# Mutations in a minibinder against an HTH-type transcriptional regulator

The target is an HTH-type transcriptional regulator from an Armatimonadota bacterium, possibly a single domain of it.

Target sequence: MSSSWGINRTMAQIHALLFITGQALEVNEIMDRLQISRGNASMNLRELMDWGIVRRFRQPGDRKDTYVSETDPYQMFLRVVRERKRREIDPTADAIREVLGKLPESDPDEEVKGLRTRLFALLEIFDLIDIAYNQVFGSEIGVDEIRDLVRNTKLDKLAMKREISS

Starting binder: GPFDGLKFKSDEHFEEFLFIMLTYVWLVAEDNPDGSPEAIKEMEEMLEETRDAAERHYEDTGNEKLFEEAIELLNLFFEALQ

Here is the predicted structure of the unmutated complex.
Amino acid sequence: MSSSWGINRTMAQIHALLFITGQALEVNEIMDRLQISRGNASMNLRELMDWGIVRRFRQPGDRKDTYVSETDPYQMFLRVVRERKRREIDPTADAIREVLGKLPESDPDEEVKGLRTRLFALLEIFDLIDIAYNQVFGSEIGVDEIRDLVRNTKLDKLAMKREISS
Amino acid sequence: GPFDGLKFKSDEHFEEFLFIMLTYVWLVAEDNPDGSPEAIKEMEEMLEETRDAAERHYEDTGNEKLFEEAIELLNLFFEALQ
């Protein structure tokens, strides 16, 4: 359970590489392209396969496995993220908000200021994707629409910040 | 960067890539609720890689409107992490 391989930059790079190319790649090609170890590549590929985003197969005559993004990886990825959001992310965002409510906005301690800033950044990321995620499942979404969602999220955060400091 | 030399099939293909990368930034944030500086740096690096891809797609297509919109969106994420 807690031993699963976590989400990380390398996982994103592997997924994006397979998505952009639309090609079946061997692990050595992934390793060479991303300049990562075999262990790093293998662990991330395993996690992507567990999510159902990447498929492993061997072409006739080949001795090595290749990896390819699923036929509709964008929609499958969004489905997995939606399920994770429902079960895990909303409680995490609530916990961050509670911690922020206990930290004074004007605390002069530089470590507390740094923590506060980073926790606000995390909430902004959560809010950006949460809003965009709710829009994507029912319609196409463009860059303009994402931008508007982000701006609305900033207004909500300013209102929350005022409540905490008052 | 990791996507050097790769071309997107269309503006829509690039937009899907953009959304995939931003979703991974969000997932990294979710997995690191303590707000560690290491997680913040990792998210910043992912945003930088995405910006580089946007620049390359612009060089390939000349679609200035899409490029400016993508950069504006990425800057909002960069600002959130500062």
């Amino acid at each position: 359970m807690s031993s699963s391989w976590g989400i990380n930059r390398t996982m994103a790079q592997i997924h994006a590489l397979l998505f952009i190319t639309g090609q079946a790649l061997e692990v050595n090609e992934i390793m060479d392209r991303l300049q990562i170890s075999r262990g790093n590549a293998s662990m991330n590929l395993r996690e992507l396969m567990d999510w159902g985003i990447v498929r492993r197969f061997r072409q006739p005559g080949d001795r090595k496995d290749t990896y390819v993004s699923e036929t509709d990886p964008y929609q499958m990825f969004l489905r997995v993220v939606r399920e994770r959001k429902r079960r895990e992310i909303d409680p995490t965002a609530d916990a961050i908000r509670e911690v922020l409510g206990k930290l004074p906005e004007s605390d002069p301690d530089e470590e507390v200021k740094g923590l506060r800033t980073r926790l606000f950044a995390l909430l902004e990321i959560f809010d950006l994707i949460d809003i965009a995620y709710n829009q994507v499942f029912g319609s196409e979404i463009g860059v303009d629409e994402i931008r508007d969602l982000v701006r609305n999220t900033k207004l909500d955060k300013l209102a929350m910040k005022r409540e905490i400091s008052s | 960067g990791p996507f050097d030399g790769l071309k997107f099939k269309s503006d829509e293909h690039f937009e899907e890539f953009l959304f995939i990368m931003l979703t991974y930034v969000w997932l990294v944030a979710e997995d690191n609720p303590d707000g560690s500086p290491e997680a913040i740096k990792e998210m910043e690096e992912m945003l930088e890689e995405t910006r580089d891809a946007a620049e390359r797609h612009y060089e390939d297509t000349g679609n200035e409107k899409l490029f400016e919109e993508a950069i504006e969106l990425l800057n909002l994420f960069f600002e959130a992490l500062q």

All structures and effects on binding described here come from computation, and none is measured.

## Helix 3 and positions in the other helices

The first mutant, E44Q with L73I, ranks about level with the starting design. Binder position 44, in helix 2, makes no lasting contact with the target as either glutamate or glutamine. In helix 3, L73 rests against target I146, and isoleucine gives up that contact at no apparent cost. The starting sequence remains the working design.

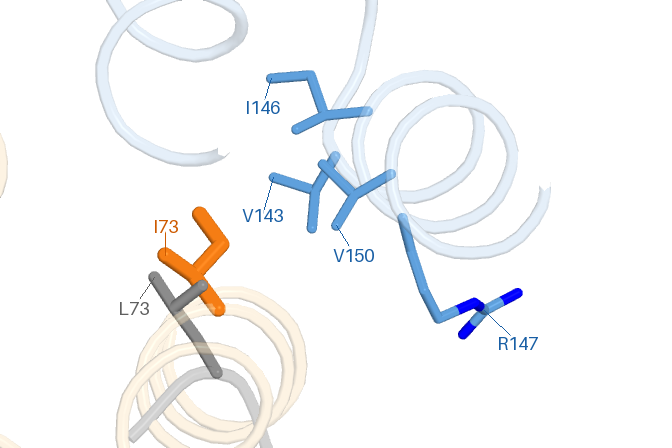
L73I near target V143, I146, R147 and V150, with the old side chain in gray, the new one in orange and target residues in blue. Dashes in these pictures mark polar contacts in a single prediction; the text follows the consensus of the predictions, so the two can differ.

F19Y with A29T, both in helix 1, is expected to leave affinity essentially unchanged. Binder F19 lies against target Y74 and L78, whereas tyrosine meets V143 and I146 and hydrogen-bonds to the backbone of G142 and V143. Threonine at 29 loses the alanine's contact with target I125, while binder D31 gains backbone hydrogen bonds at target W5 and G6. These gains and losses may offset each other, and neither mutation is kept.

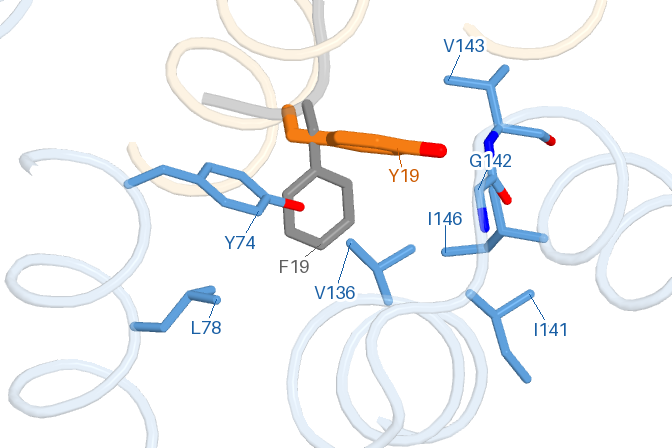
F19Y among target Y74, L78, G142, V143 and I146.

R56E with F78M ranks better and becomes the working design. Neither position 56 in helix 2 nor position 78 in helix 3 engages the target consistently, before or after, so the contacts do not explain the gain. An effect on the binder's own fold or charge is possible, but cannot be assigned to either mutation.

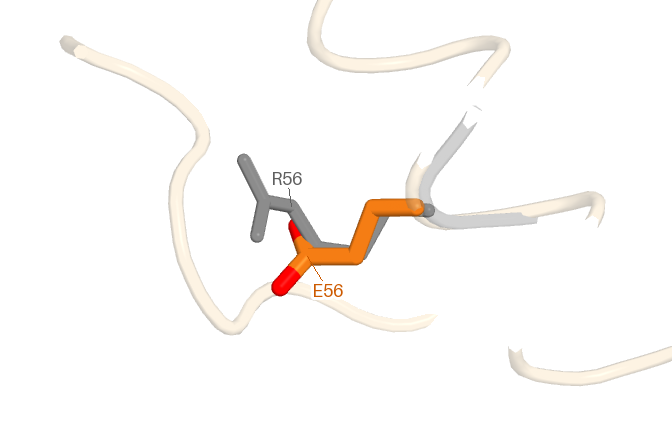
R56E, with no target residue close enough to be drawn.

Adding E49D and F77W is expected to enhance affinity, and both are carried forward. In helix 2, the shorter aspartate preserves the salt bridge to target R9 and the hydrogen bond to Q13. In helix 3, F77 touches target L128, while the larger tryptophan meets L158 as the binder settles into a new position. Binder E16 and F19 now reach target P73, and F19 trades L78 for target F77. The benefit may come from this reseating of helix 1 rather than from any single new contact.

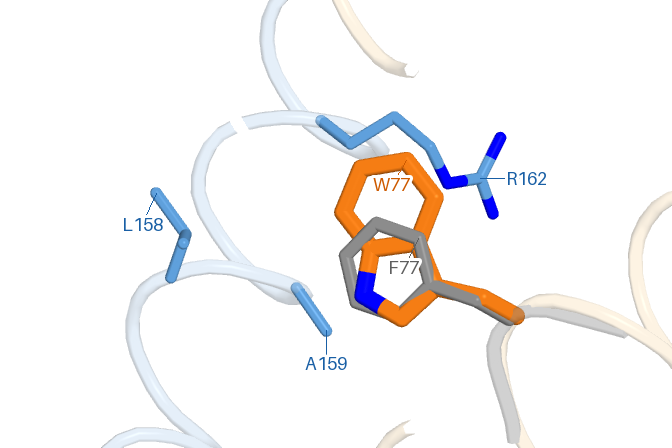
F77W near target L158, A159 and R162, with the old binder laid onto the new pose.

## The N-terminal loop and helix 1

The loop mutant D4M with L6Y ranks worse than the working design. Binder D4 only grazes target R33, and methionine finds no partner. Tyrosine at 6 meets the same target residues as leucine, I20 and T21. The binder moves, however: its H13 loses a hydrogen bond to the backbone of target F19, and its M21 leaves target A12. Those indirect losses may account for the result, and the mutant is dropped.

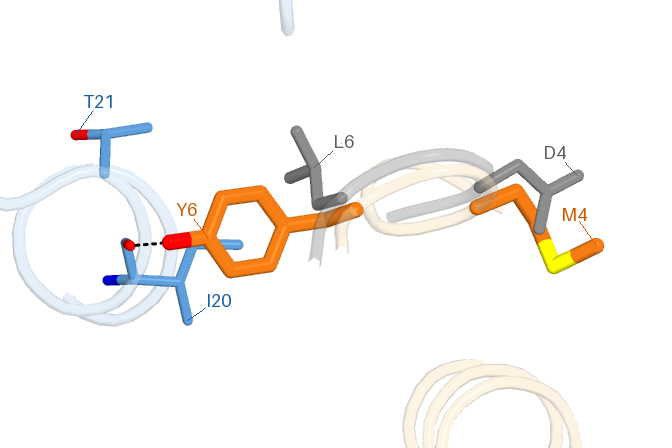
L6Y and D4M with target I20 and T21, the old binder laid onto the new pose.

Affinity is also expected to fall with F3M and L6M, which are not retained. The ring of binder F3 covers target Q13, A16 and I20; methionine keeps A16 and I20 but exchanges Q13 for L17. M6 adds target L17 and R33 to the leucine's partners, and in the altered arrangement binder F19 loses target P73. Flexible methionines may fit this patch less snugly than the original side chains, despite their wider reach.

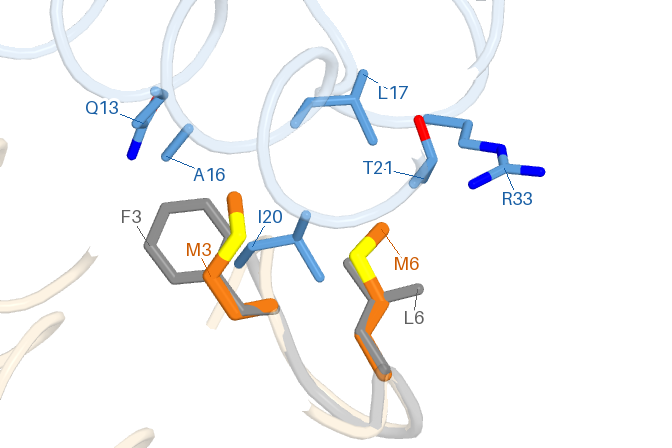
F3M and L6M against target Q13, A16, L17, I20, T21 and R33, with the old binder laid onto the new pose.

V28Q with L73R makes no clear difference to the ranking, so the working design stands. Near the end of helix 1, glutamine keeps the valine's contact with target I7 and adds a hydrogen bond to its backbone. Arginine at 73 loses the leucine's contact, which by now is with target L155. As with L73I, this suggests that position 73 contributes little, although the new hydrogen bond could mask a loss.

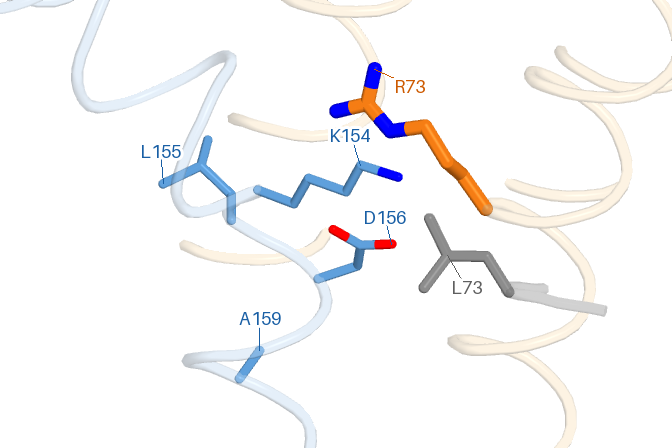
L73R beside target K154, L155, D156 and A159.

F17W with M46S is expected to reduce affinity sharply and is set aside. Binder F17, in helix 1, sits against target A16, F19 and I20, and the bulkier tryptophan no longer reaches I20. In helix 2, M46 lies along target R9, which serine scarcely contacts. The binder also shifts, pulling its F3 away from target Q13 and I20 and its M21 away from A12. Disturbed packing around target I20 and lost support for R9 are both plausible causes.

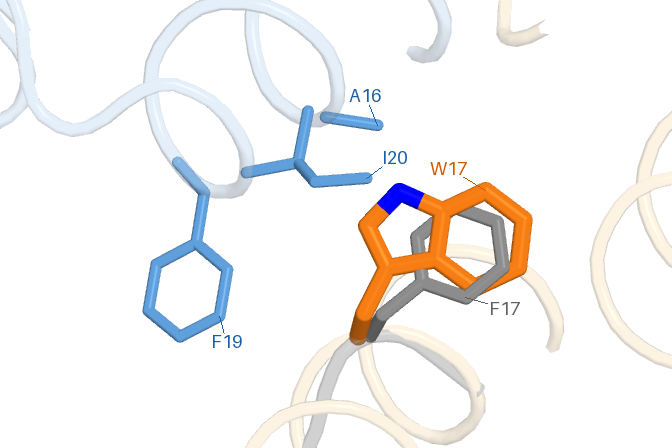
F17W against target A16, F19 and I20, with the old binder laid onto the new pose.

The mutant carrying F3T and H13Y ranks far worse, and the working design is unchanged. Of the phenylalanine's target partners Q13, A16 and I20, the small threonine holds only I20. At the start of helix 1, tyrosine still touches target F19 but lacks both the histidine's hydrogen bond to that backbone and its contact with I20. Both mutations thin the coverage of one largely hydrophobic patch, which probably explains the size of the drop.

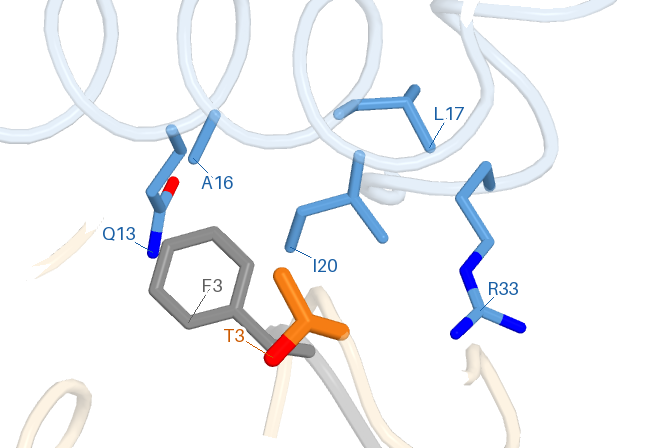
F3T near target Q13, A16, L17, I20 and R33.

## Central helix 1 and the flanking contacts

F19I with E69R is expected to reduce affinity and is not adopted. Binder F19 spans target P73, Y74, F77 and V150, while the shorter, branched isoleucine retains only Y74. In helix 3, E69 forms a salt bridge with target K154; arginine breaks it and merely brushes R151 and T153. The binder is displaced, and its E30 comes close to the like-charged target E88. Either the missing ring or the reversed charge could be responsible.

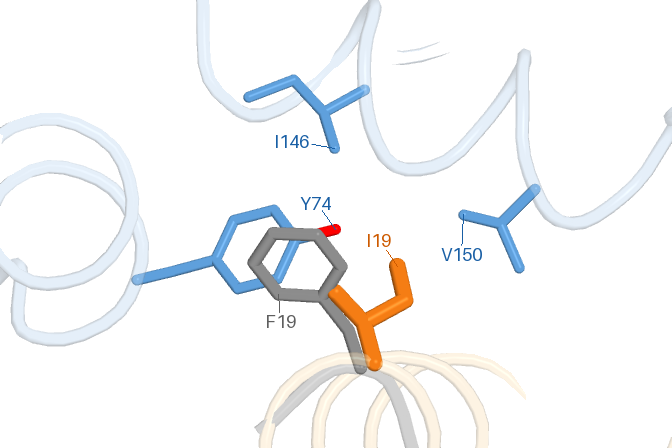
F19I near target Y74, I146 and V150, with the old binder laid onto the new pose.

Two helix 1 mutations, Y24H and L27W, together rank worse and are discarded. Histidine preserves the tyrosine's contacts with target M11 and A12 and its hydrogen bond to H15, but no longer nestles against H15. Binder L27 touches target I7, V80 and R84, whereas tryptophan keeps V80 and extends toward M11, I53 and M76. As the binder adjusts, its V28 loses target I7 and its E42 loses N8. The large ring may be prying the binder from this target loop.

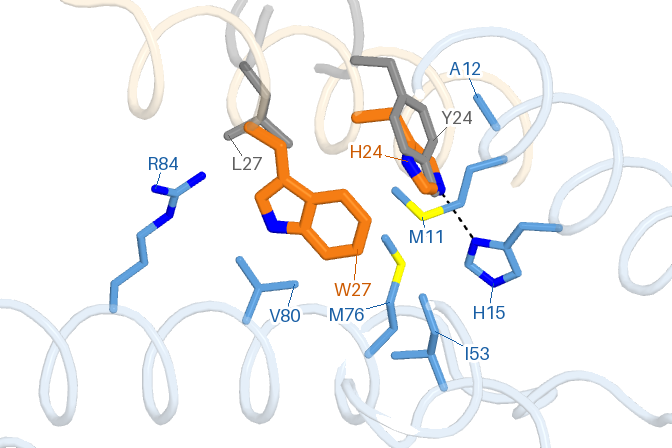
Y24H and L27W among target M11, A12, H15, I53, M76, V80 and R84.

For L27D with E30I, the expected effect is reduced affinity, so neither is kept. Aspartate stays in contact with target I7 and V80 and gains a salt bridge and a backbone-mediated hydrogen bond with R84. Isoleucine at 30 leans on R84, where the glutamate only skims target S165. Meanwhile, binder Y24 exchanges target M11 for I7. Placing a charge beside the nonpolar I7 and V80 may cost more than the salt bridge returns.

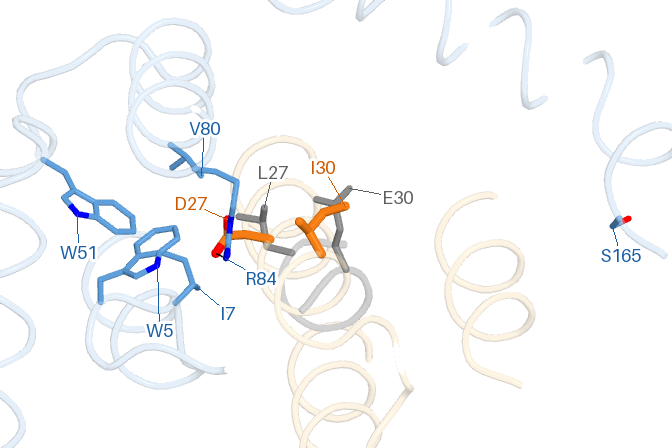
L27D and E30I near target W5, I7, V80, R84 and S165.

P2W with L73V ranks below the working design and is passed over. In the binder's loop, tryptophan extends the proline's contact with target Q13 to L17 and L34, but binder F3 loses Q13 and L6 loses T21. Valine at 73 lets go of target L155. Since the other mutants that lose a contact at 73 rank level, crowding in the loop is the likelier cause, though this pair cannot establish it.

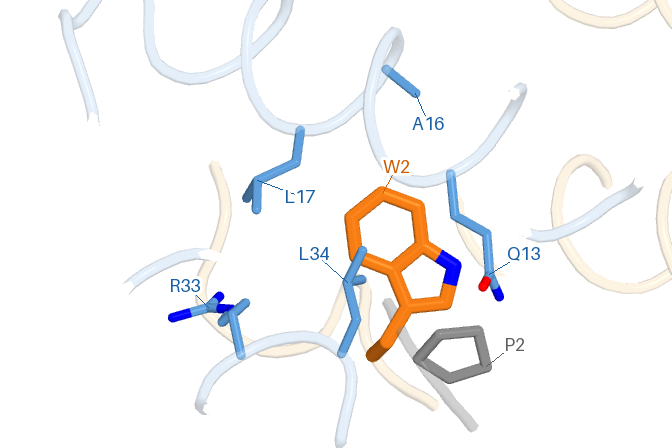
P2W beside target Q13, A16, L17, R33 and L34.

L27A with E30L is expected to enhance affinity, and this mutant becomes the working design. Alanine still touches target I7 and V80 but releases R84. Leucine at 30 now lies against R84 and target W5, replacing a marginally engaged glutamate with a hydrophobic contact. The binder reseats, bringing its Y24 onto target I7 and its W26 onto V80. Its F19 leaves target P73, and its D31 moves clear of the like-charged E88. Set beside the tryptophan and aspartate mutants, this suggests that a small nonpolar residue at 27 works well with leucine at 30.

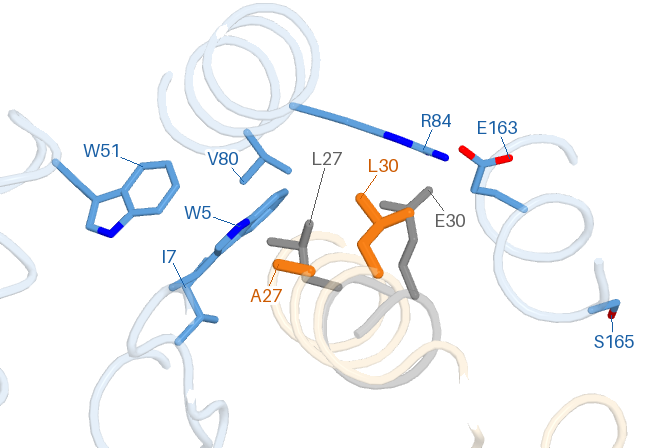
L27A and E30L near target W5, I7, V80 and R84.

## The R9 and A12 face of the target

D49E with W77F, which reverses an earlier pair, ranks worse, so D49 and W77 stay. Either acid at 49 bonds to target R9 and Q13, and neither aromatic residue at 77 now holds a persistent target contact. The binder does move: its E42 loses a hydrogen bond to the backbone of target R9, while its D4 gains one involving R33. The D49 and W77 pair is thus favored in both backgrounds, perhaps through its effect on the binder's placement.

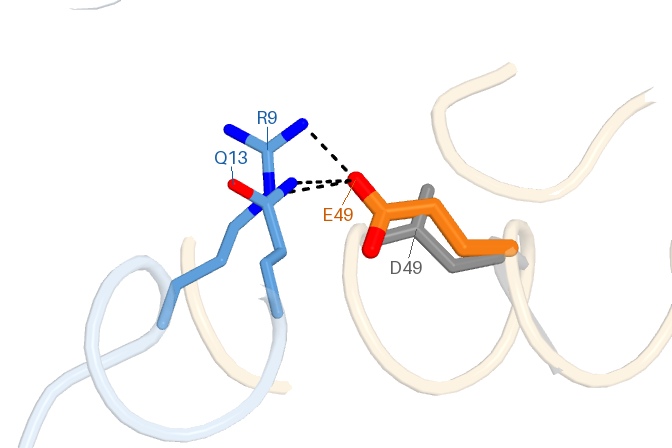
D49E with target R9 and Q13, the old binder laid onto the new pose.

M21L with L22A, in the middle of helix 1, ranks far worse and is not carried forward. Beforehand, binder M21 touches target A12 and L22 has no regular partner on the target. The mutant cannot be placed on the target reliably, so its contacts cannot be interpreted. Shrinking L22 might weaken the binder's core, or leucine might fit poorly at 21, but both explanations are speculative.

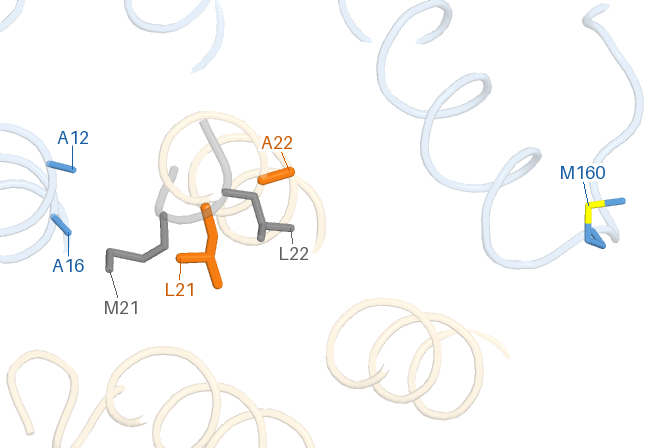
M21L and L22A with target A12, A16 and M160.

## The interface as a whole

The best design carries L27A, E30L, E49D, R56E, F77W and F78M. It ranks far better than the starting design, and its interface is predicted with confidence.

Final binder: GPFDGLKFKSDEHFEEFLFIMLTYVWAVALDNPDGSPEAIKEMEEMLEDTRDAAEEHYEDTGNEKLFEEAIELLNLWMEALQ

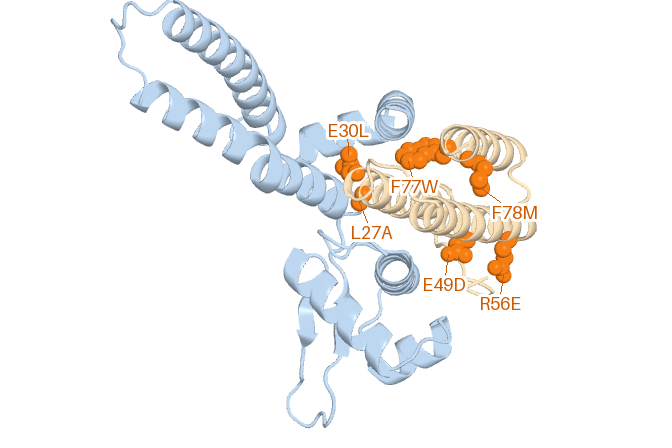
The whole final complex, with the target in pale blue, the binder in pale orange and side chains that differ from the start as orange spheres.

The predictions favor an interface carried by helix 1 and the N-terminal loop, although every mutation is tested in a pair and individual preferences remain inferences. The target patch at A16, F19 and I20 is best covered by phenylalanines at binder positions 3 and 17, with H13 and L6 alongside. Binder position 19 suits an aromatic ring near target Y74, F77 and V150. Binder Y24 hydrogen-bonds to target H15, and neighboring M21 and L22 are best preserved. Around target W5, I7, V80 and R84, the favored combination is a small nonpolar residue at 27 with leucine at 30.

On helix 2, the modelled interface surrounds target R9 with binder E42, E45, M46 and D49. D49 is preferred together with W77, and E56 with M78, for reasons that direct contacts do not reveal. The predictions argue against added bulk at 2, 6, 17 or 27, a buried charge at 27, smaller side chains at 3, 19 or 46, and a positive charge at 69. They also give no reason to favor a mutation merely because it reaches more of the target, especially if it displaces its neighbors.